Editing a minibinder against the Legionella hemin binding protein Hbp

The target is the hemin binding protein Hbp from Legionella.

Target sequence: MTLKSLSIAFVSALVISGSSFAFNSPSSCPDANLIKSTKMALAQTLLRDMYLTYNLSKYGTQNSWLFTMGPIPAESAEKAVAEGNKRLVNLSGNPVPQQDEEEIWVCVYNMRDDHTLAVAFQSDSMLSPLKVKQLLNTRH

Starting binder sequence: MGKATVTKIEDEKTVTYQLDVTAANEEEALIARAMALFVAHWFGYTFGKSPKLSEEDLKEFEKQLKELAEEFNKNSSSSSSSKSFRLRFKVPKN

In silico complex, binder last:
């Protein structure tokens, strides 16, 4: 196991009832087919010559999501995006939203490629509606 | 100006790695958070569970978080506005 992938061993988190911090709890995760058709848009260096590719969209949900995929070894951000888009054919899964330790909602997808993780983060679960609008406008 | 720092907090039963990030804007904050969670996933963090890590894996996790912070600090943009967050990765000791 080269990257200690999450894709097979992932355990569904117990969701705390609506009396906790989840005012805008997402009812669903981004649709994998919409992720594939929307494609990756940008890449950021994760570590040395390894990139994290990403895009921001609602992906058919009522929430804004930062979809991330990596690590992608590449010579540039542009080449990382191109490689990320090739790897999207390996994306599958219909996860349910889970909260991480800092109460951000996440969705973990399956990748047939052992070296690639695919995770969507709810981009504005703790932010005002105005902030969500600003993030969406920045990406279009 | 954005900044990321890693702090190790250790007692008899646990090691906690705390990542503090001040990002120049919301986009940088989201990306930094995603990068940190990706590193954590490499070491077996799953939502709802902390992994049991060997001493060697703990040292490697710490190293990767510090390298992440260094890369963030090199790439962050300048801005008068900021967005801060803190992540804690708590690991039980054997």
């Amino acid at each position: 196991m080269t990257l200690k992938s999450l894709s097979i061993a992932f355990v569904s988190a117990l969701v705390i009832s609506g009396s906790s911090f989840a005012f805008n709890s997402p009812s669903s995760c981004p649709d994998a087919n919409l992720i594939k058709s929307t494609k990756m848009a940008l890449a950021q260096t994760l570590l040395r010559d390894m990139y994290l590719t990403y895009n921001l969209s609602k992906y058919g949900t009522q929430n804004s999501w930062l979809f991330t995929m990596g690590p992608i070894p590449a010579e540039s951000a542009e080449k990382a995006v191109a490689e990320g888009n090739k790897r999207l054919v390996n994306l599958s899964g219909n996860p349910v939203p889970q909260q991480d330790e800092e109460e951000i909602w996440v969705c973990v997808y399956n990748m047939r490629d052992d070296h690639t993780l695919a995770v969507a983060f709810q981009s504005d679960s703790m932010l005002s509606p105005l902030k969500v609008k600003q993030l969406l406008n920045t990406r279009h | 100006m954005g900044k990321a720092t890693v702090t190790k907090i250790e007692d008899e039963k646990t090691v906690t790695y705390q990542l503090d990030v001040t990002a120049a804007n919301e986009e940088e904050a989201l990306i930094a958070r995603a990068m940190a969670l990706f590193v954590a996933h490499w070491f077996g963090y799953t939502f709802g569970k902390s992994p049991k890590l060997s001493e060697e894996d703990l040292k490697e996790f710490e190293k990767q978080l510090k390298e992440l912070a260094e890369e963030f600090n090199k790439n962050s943009s300048s801005s008068s506005s900021s967005k801060s967050f803190r992540l804690r990765f708590k690991v039980p000791k054997n």

All structures and binding outcomes here are computed predictions, and none has been measured in an experiment.

The first mutant carries F38Y, in the binder's first helix, and its predicted binding matches that of the starting design. F38 lies against target L52, M69, G70 and L117. In a shifted pose, tyrosine covers much the same patch and forms hydrogen bonds to target T68 and L117. These may only repay the cost of taking a hydroxyl out of water. The starting design remains the parent, meaning the best design so far, on which each new edit is made.

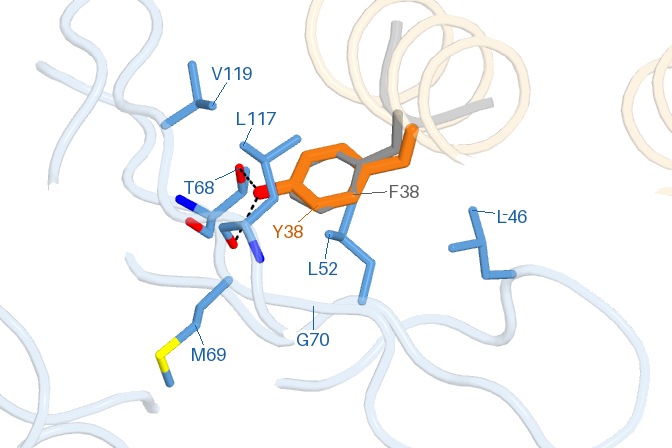
F38Y is shown with the old side chain in gray, the new one in orange, and target residues including L52, T68 and L117 in blue. These views use one predicted model apiece and draw its polar contacts as dashes; some don't hold up in repeat predictions, and the text doesn't count them.

F47P, in a binder loop, also leaves predicted binding about where it was. Phenylalanine touches target D100, V106 and V108, whereas the compact proline keeps only V106 as the binder moves. The full reach of the aromatic ring therefore seems dispensable, and the parent is unchanged.

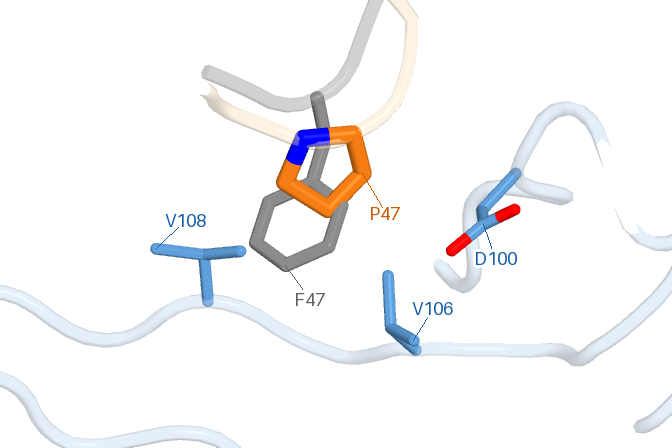
F47P appears beside target D100, V106 and V108, with the old binder overlaid on the new pose.

With W42R, in the first helix, the prediction is a tie. Tryptophan rests against target L46 and P71, while arginine only grazes target L47 and M50 in an adjusted pose. Losing so large a ring without penalty suggests that it contributes little overall. The edit is not kept.

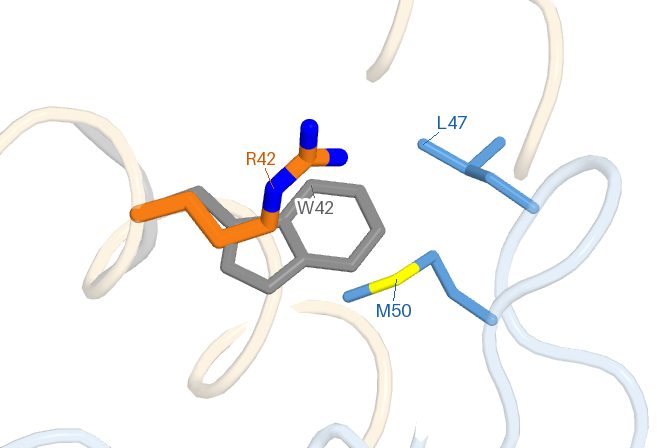
W42R is shown near target L47 and M50, with the old binder superimposed on the new pose.

W42M puts a flexible, nonpolar side chain at the same position and comes out level too. The binder repositions, and methionine gives up the contacts with target L46 and P71 without finding a lasting partner. This again suggests that the tryptophan is no anchor, though it stays in the parent.

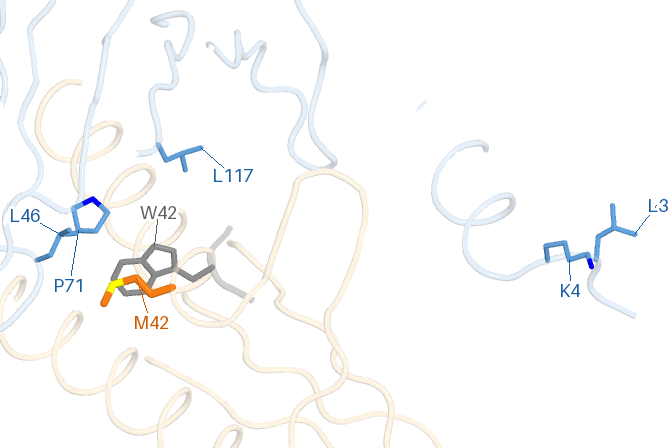
W42M is shown with target L3, K4, L46, P71 and L117.

Back in the loop, F47D is predicted to diminish binding. The pose changes, and aspartate leaves target D100, V106 and V108 to brush against target S5, S7 and A9. A negative charge is probably unwelcome beside an acidic residue and nonpolar valines, which would explain why uncharged proline is tolerated. The parent keeps F47.

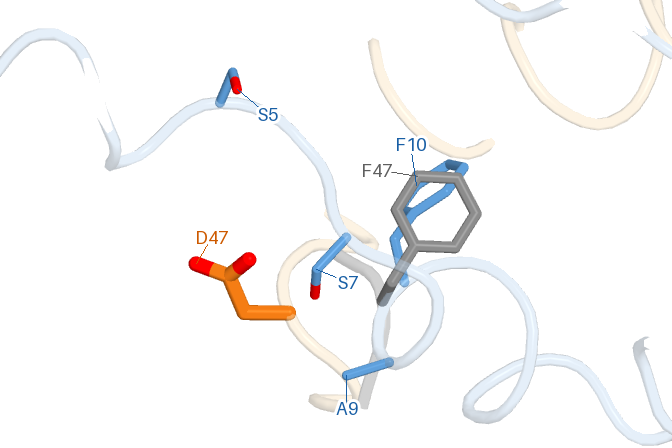
F47D appears near target S5, S7, A9 and F10, with the old binder overlaid on the new pose.

The loop edit S50K makes no appreciable difference to predicted binding. Serine has no persistent partner, while lysine forms a salt bridge with target E101. As the binder resettles, its L30 reaches target L127 and its W42 loses target L46. These changes may cancel, or water may compete too well for the charged groups. The edit is set aside.

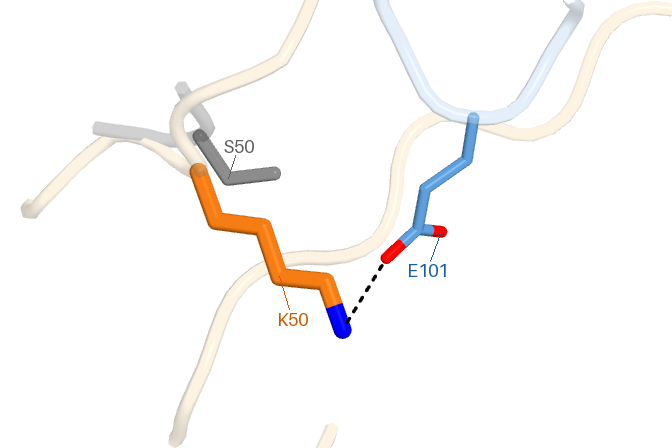
S50K is shown beside target E101, with the old binder superimposed on the new pose.

I31V shortens a side chain in the first helix, and predicted binding is weaker. Isoleucine sits against target Y54, but valine meets target L136 instead as the binder shifts. Binder L30 gains target F121, and binder K63 moves away from the similarly charged target R48, yet neither change compensates. The extra carbon of isoleucine may be needed to reach Y54, and I31 stays.

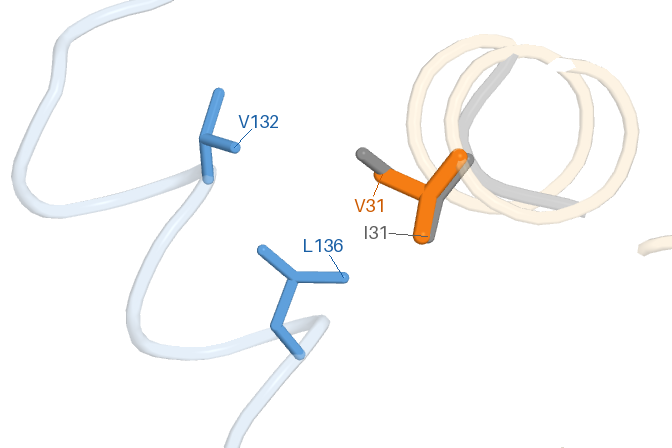
I31V appears with target V132 and L136, the old binder overlaid on the new pose.

F38S, also in the first helix, is predicted to boost binding. Where phenylalanine presses against target L52, M69, G70 and L117, serine only skims the surface. The binder resettles, its W42 loses target L46, and its E26 gains hydrogen bonds to target S123 and the backbone of target D124. Since tyrosine brought no benefit, removing bulk may be what lets the helix seat better farther along. This mutant becomes the parent.

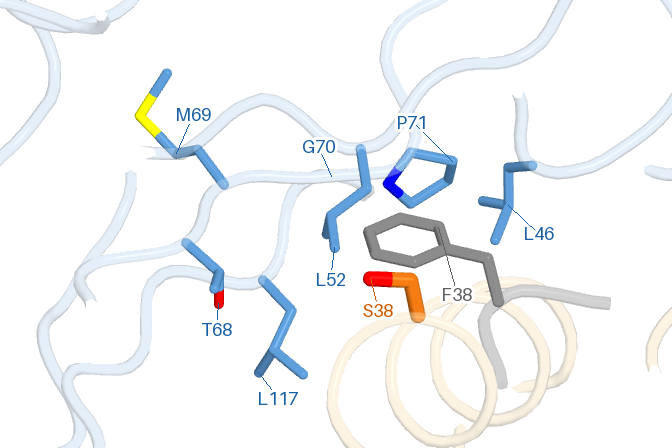
F38S is shown among target L46, L52, M69, G70 and L117.

The next mutant combines W42M in the first helix with K90R in the third strand, and it comes out ahead in the prediction. In the parent, W42 touches target L3, M50 and P71, of which methionine retains only P71. K90 grazes target V11 and L14, while arginine has no stable contact. The pose also moves, taking binder E26 away from the negative charge of target D124 but costing it hydrogen bonds to the target backbone. These contacts do not clearly explain the gain. W42M alone was neutral in an earlier parent and K90R is untested alone, so neither can take the credit. Both are carried forward.

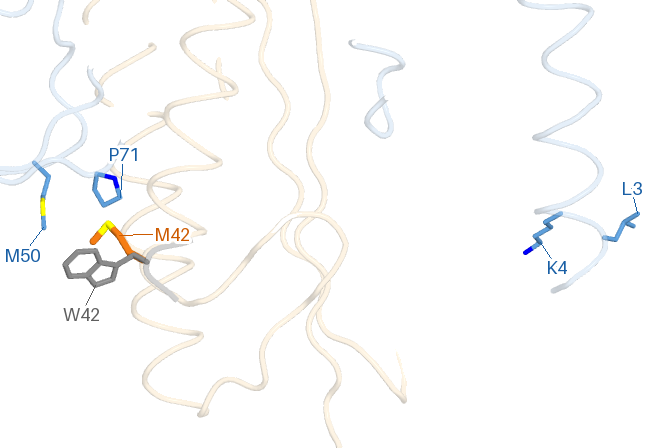
W42M is shown near target L3, K4, M50 and P71.

Predicted binding is stronger with Q64D, in the second helix. Aspartate preserves glutamine's contact with target L47 and adds a salt bridge to target R48. Elsewhere, binder E27 gains a hydrogen bond to target S125, and binder E67 meets target L47. Adding a complementary charge while keeping the existing packing is a plausible source of the benefit. The parent now includes D64.

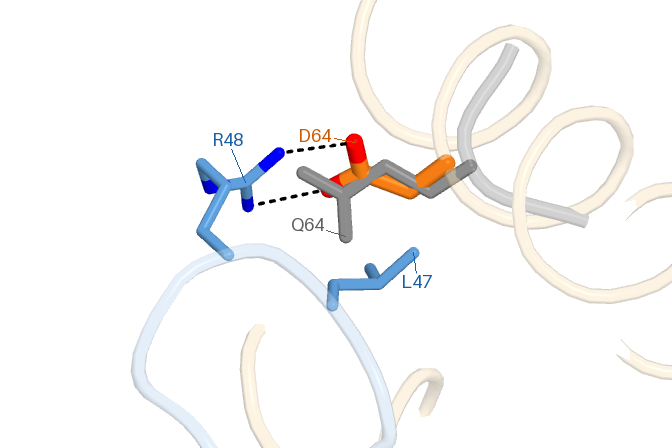
Q64D is shown beside target L47 and R48.

S77K, in a loop, ties with this parent in the prediction. Serine makes only glancing contact with target L135, and lysine finds no regular partner. The binder moves and its E67 loses target L47, at no evident cost. Position 77 appears peripheral, and the edit is dropped.

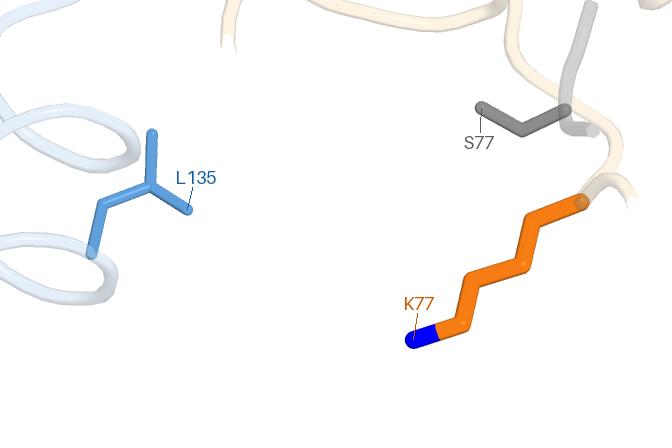
S77K is shown near target L135.

In the first helix, H41K leaves predicted binding essentially unchanged. Histidine forms a hydrogen bond to the backbone of target D114 and lies along target H115, T116 and L117. Lysine preserves all of this, reaches target P71 and adds a salt bridge to D114. The cost of ordering and desolvating a long charged chain may offset these additions. H41 remains.

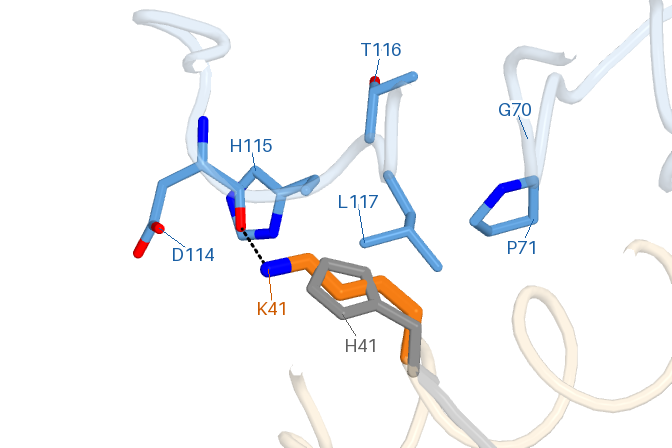
H41K appears with target P71, D114, H115, T116 and L117.

L30Y, earlier in that helix, is predicted to diminish binding sharply. Leucine fits against target I104, F121 and S123. Tyrosine keeps I104 and F121, reaches target F21, F23 and M126, and forms a hydrogen bond to the backbone of target Q122. However, the binder is displaced, and its E27, S38 and H41 lose target S125, L46 and H115, respectively. The ring seems too large for this site, gaining local contacts at the expense of the rest of the helix. L30 is retained.

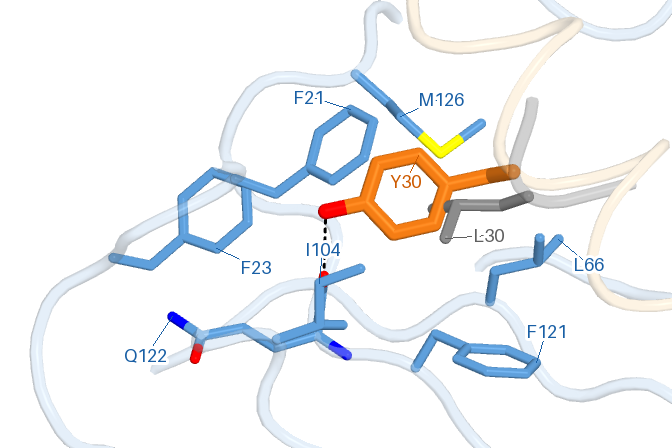
L30Y is shown among target F21, F23, I104, F121, Q122 and M126.

Trimming a first-helix side chain with M35A has no clear effect on predicted binding. Methionine lies across target Q44, L46 and L52, while alanine only just reaches the leucines, and binder E26 picks up contact with target D124. Although well placed, the long side chain appears to add little. The parent stays as it is.

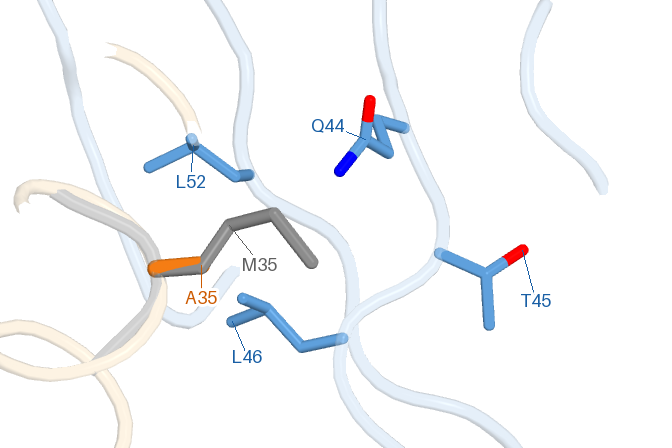
M35A is shown with target Q44, T45, L46 and L52.

S38T comes out even with the parent in the prediction. Serine now sits against target L46 and G70, and threonine extends this to target P71. Binder V39 gains target L46, but binder A34 and M35 lose target L52, and binder H41 loses target T116. The site apparently has room for an extra methyl group, consistent with a general preference for small residues. S38 stays.

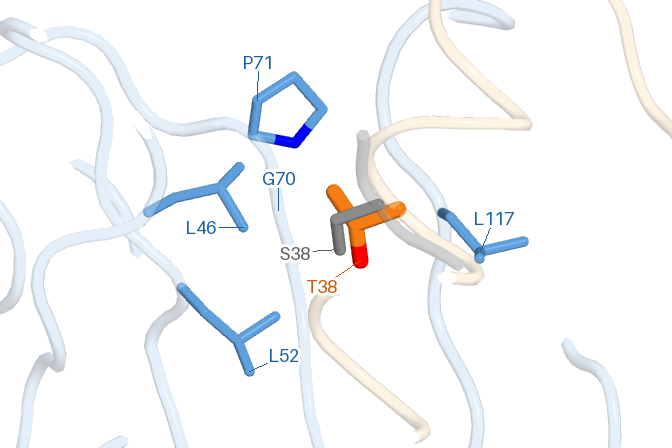
S38T appears among target L46, L52, G70, P71 and L117.

At the neighboring position, L37F is predicted to neither boost nor diminish binding. Both side chains lean on target F121. The pose adjusts, bringing gains that include a hydrogen bond from binder S38 to the backbone of target G70, while binder R33 loses contact with target E102. Either hydrophobic residue seems adequate, and the parent keeps leucine.

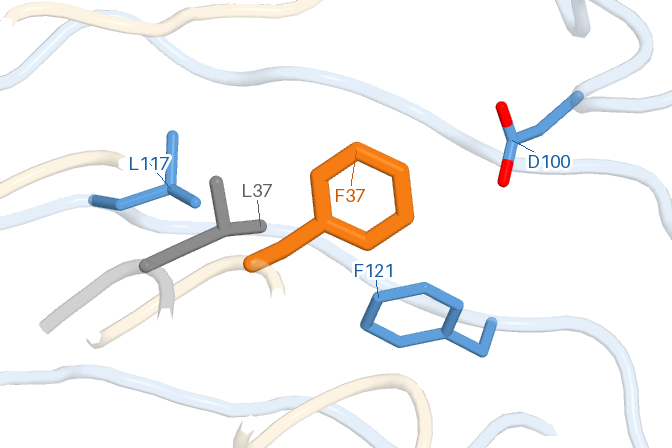
L37F is shown beside target D100, L117 and F121.

A mutant pairing L30D and H41R, both in the first helix, falls behind in the prediction. The binder adopts a different pose altogether. Aspartate abandons target I104, F121 and S123 and lies by target F21, near the like charge of target D124. Arginine leaves the target stretch from D114 to L117 for a salt bridge with target D100 and contact with F121. Putting a charge on leucine's largely nonpolar site is a plausible cause, but the effects of the edits cannot be separated. Neither is kept.

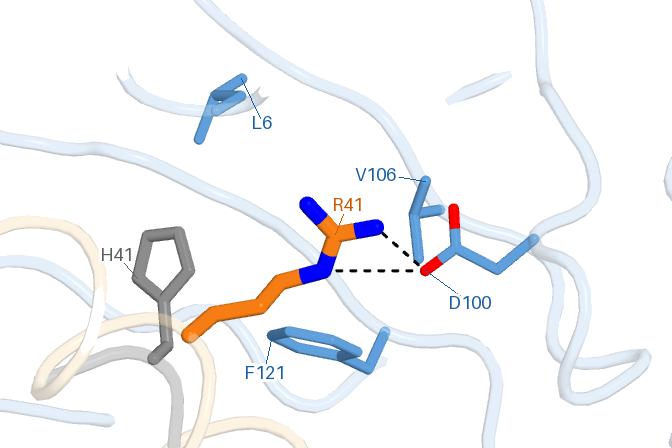
H41R appears with target L6, D100, V106 and F121, the old binder overlaid on the new pose.

Combining M35L in the first helix with D64V in the second gives weaker predicted binding. Leucine meets target Q44, L46 and L52 just as methionine does. Valine keeps target L47 but cannot form aspartate's salt bridge to target R48. As the binder moves, its V39 trades target L47 for L46, and its L68 loses L46. The missing salt bridge is the likelier cause, given the results for Q64D and M35A, although M35L may contribute. The parent is unchanged.

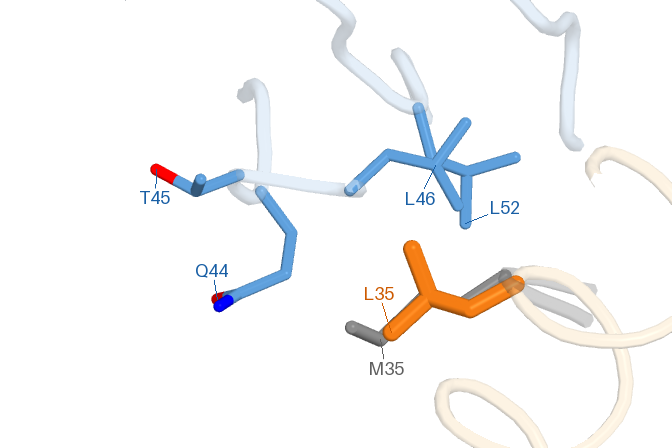
M35L is shown with target Q44, T45, L46 and L52.

E27R reverses a charge in the first helix, and predicted binding holds steady. Glutamate forms a hydrogen bond to target S125 and touches target L127, whereas arginine makes no sustained contact. Binder E67 also loses target L47. These interactions appear expendable, and the edit is not adopted.

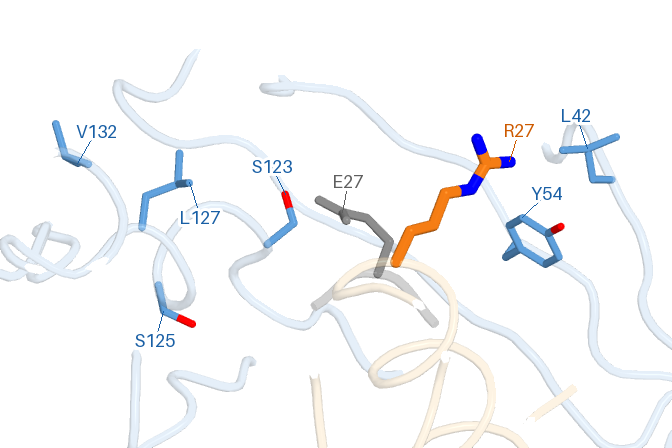
E27R is shown near target Y54, S123, S125 and L127.

The best design overall is the parent carrying F38S, W42M, Q64D and K90R. Its predicted binding is far stronger than that of the starting design, and its interface is modelled with confidence.

Final binder sequence: MGKATVTKIEDEKTVTYQLDVTAANEEEALIARAMALSVAHMFGYTFGKSPKLSEEDLKEFEKDLKELAEEFNKNSSSSSSSKSFRLRFRVPKN

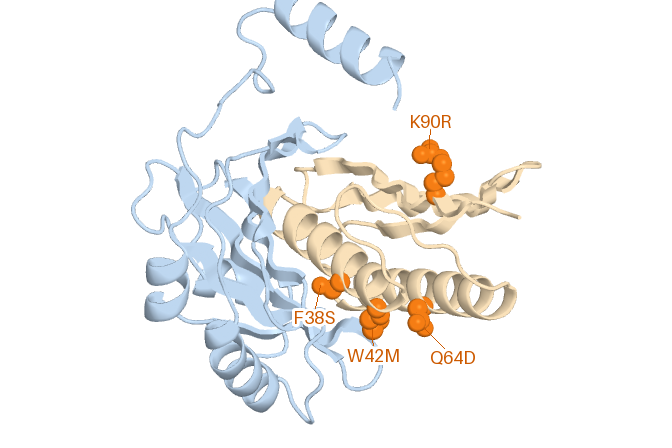
The whole final complex is shown with the target in pale blue, the binder in pale orange, and the side chains that differ from the start as orange spheres.

Against Hbp, the predictions favor a binder whose first helix lies along a largely nonpolar surface, with side chains sized to fit. Binder position 30 suits leucine against target I104 and F121, and position 31 suits isoleucine against target Y54. Position 37 accepts leucine or phenylalanine beside target F121. Position 38, facing target L46 and G70, does best with a small residue such as serine or threonine. In the following loop, position 47 accepts nonpolar phenylalanine or proline beside the target's valines.

Around this core, the predictions favor aspartate at binder position 64, which joins binder E67 in pairing with target R48. Histidine or lysine at binder position 41 can bond to the backbone of target D114. Binder E26 bonds to target S123, binder R33 pairs with target D100, and binder A34 sits against target F121, although no edit tests these directly. Binder positions 27, 35, 42, 50 and 77 tolerate the single edits tried.

The predictions argue against aromatic bulk at binder positions 30 and 38, a shorter side chain at 31 and a negative charge at 47. Less certainly, they also disfavor a charge at 30 and the loss of the acid at 64. Extra hydrogen bonds and salt bridges often leave predicted binding unchanged, so each edit is best judged by how the whole interface settles around it.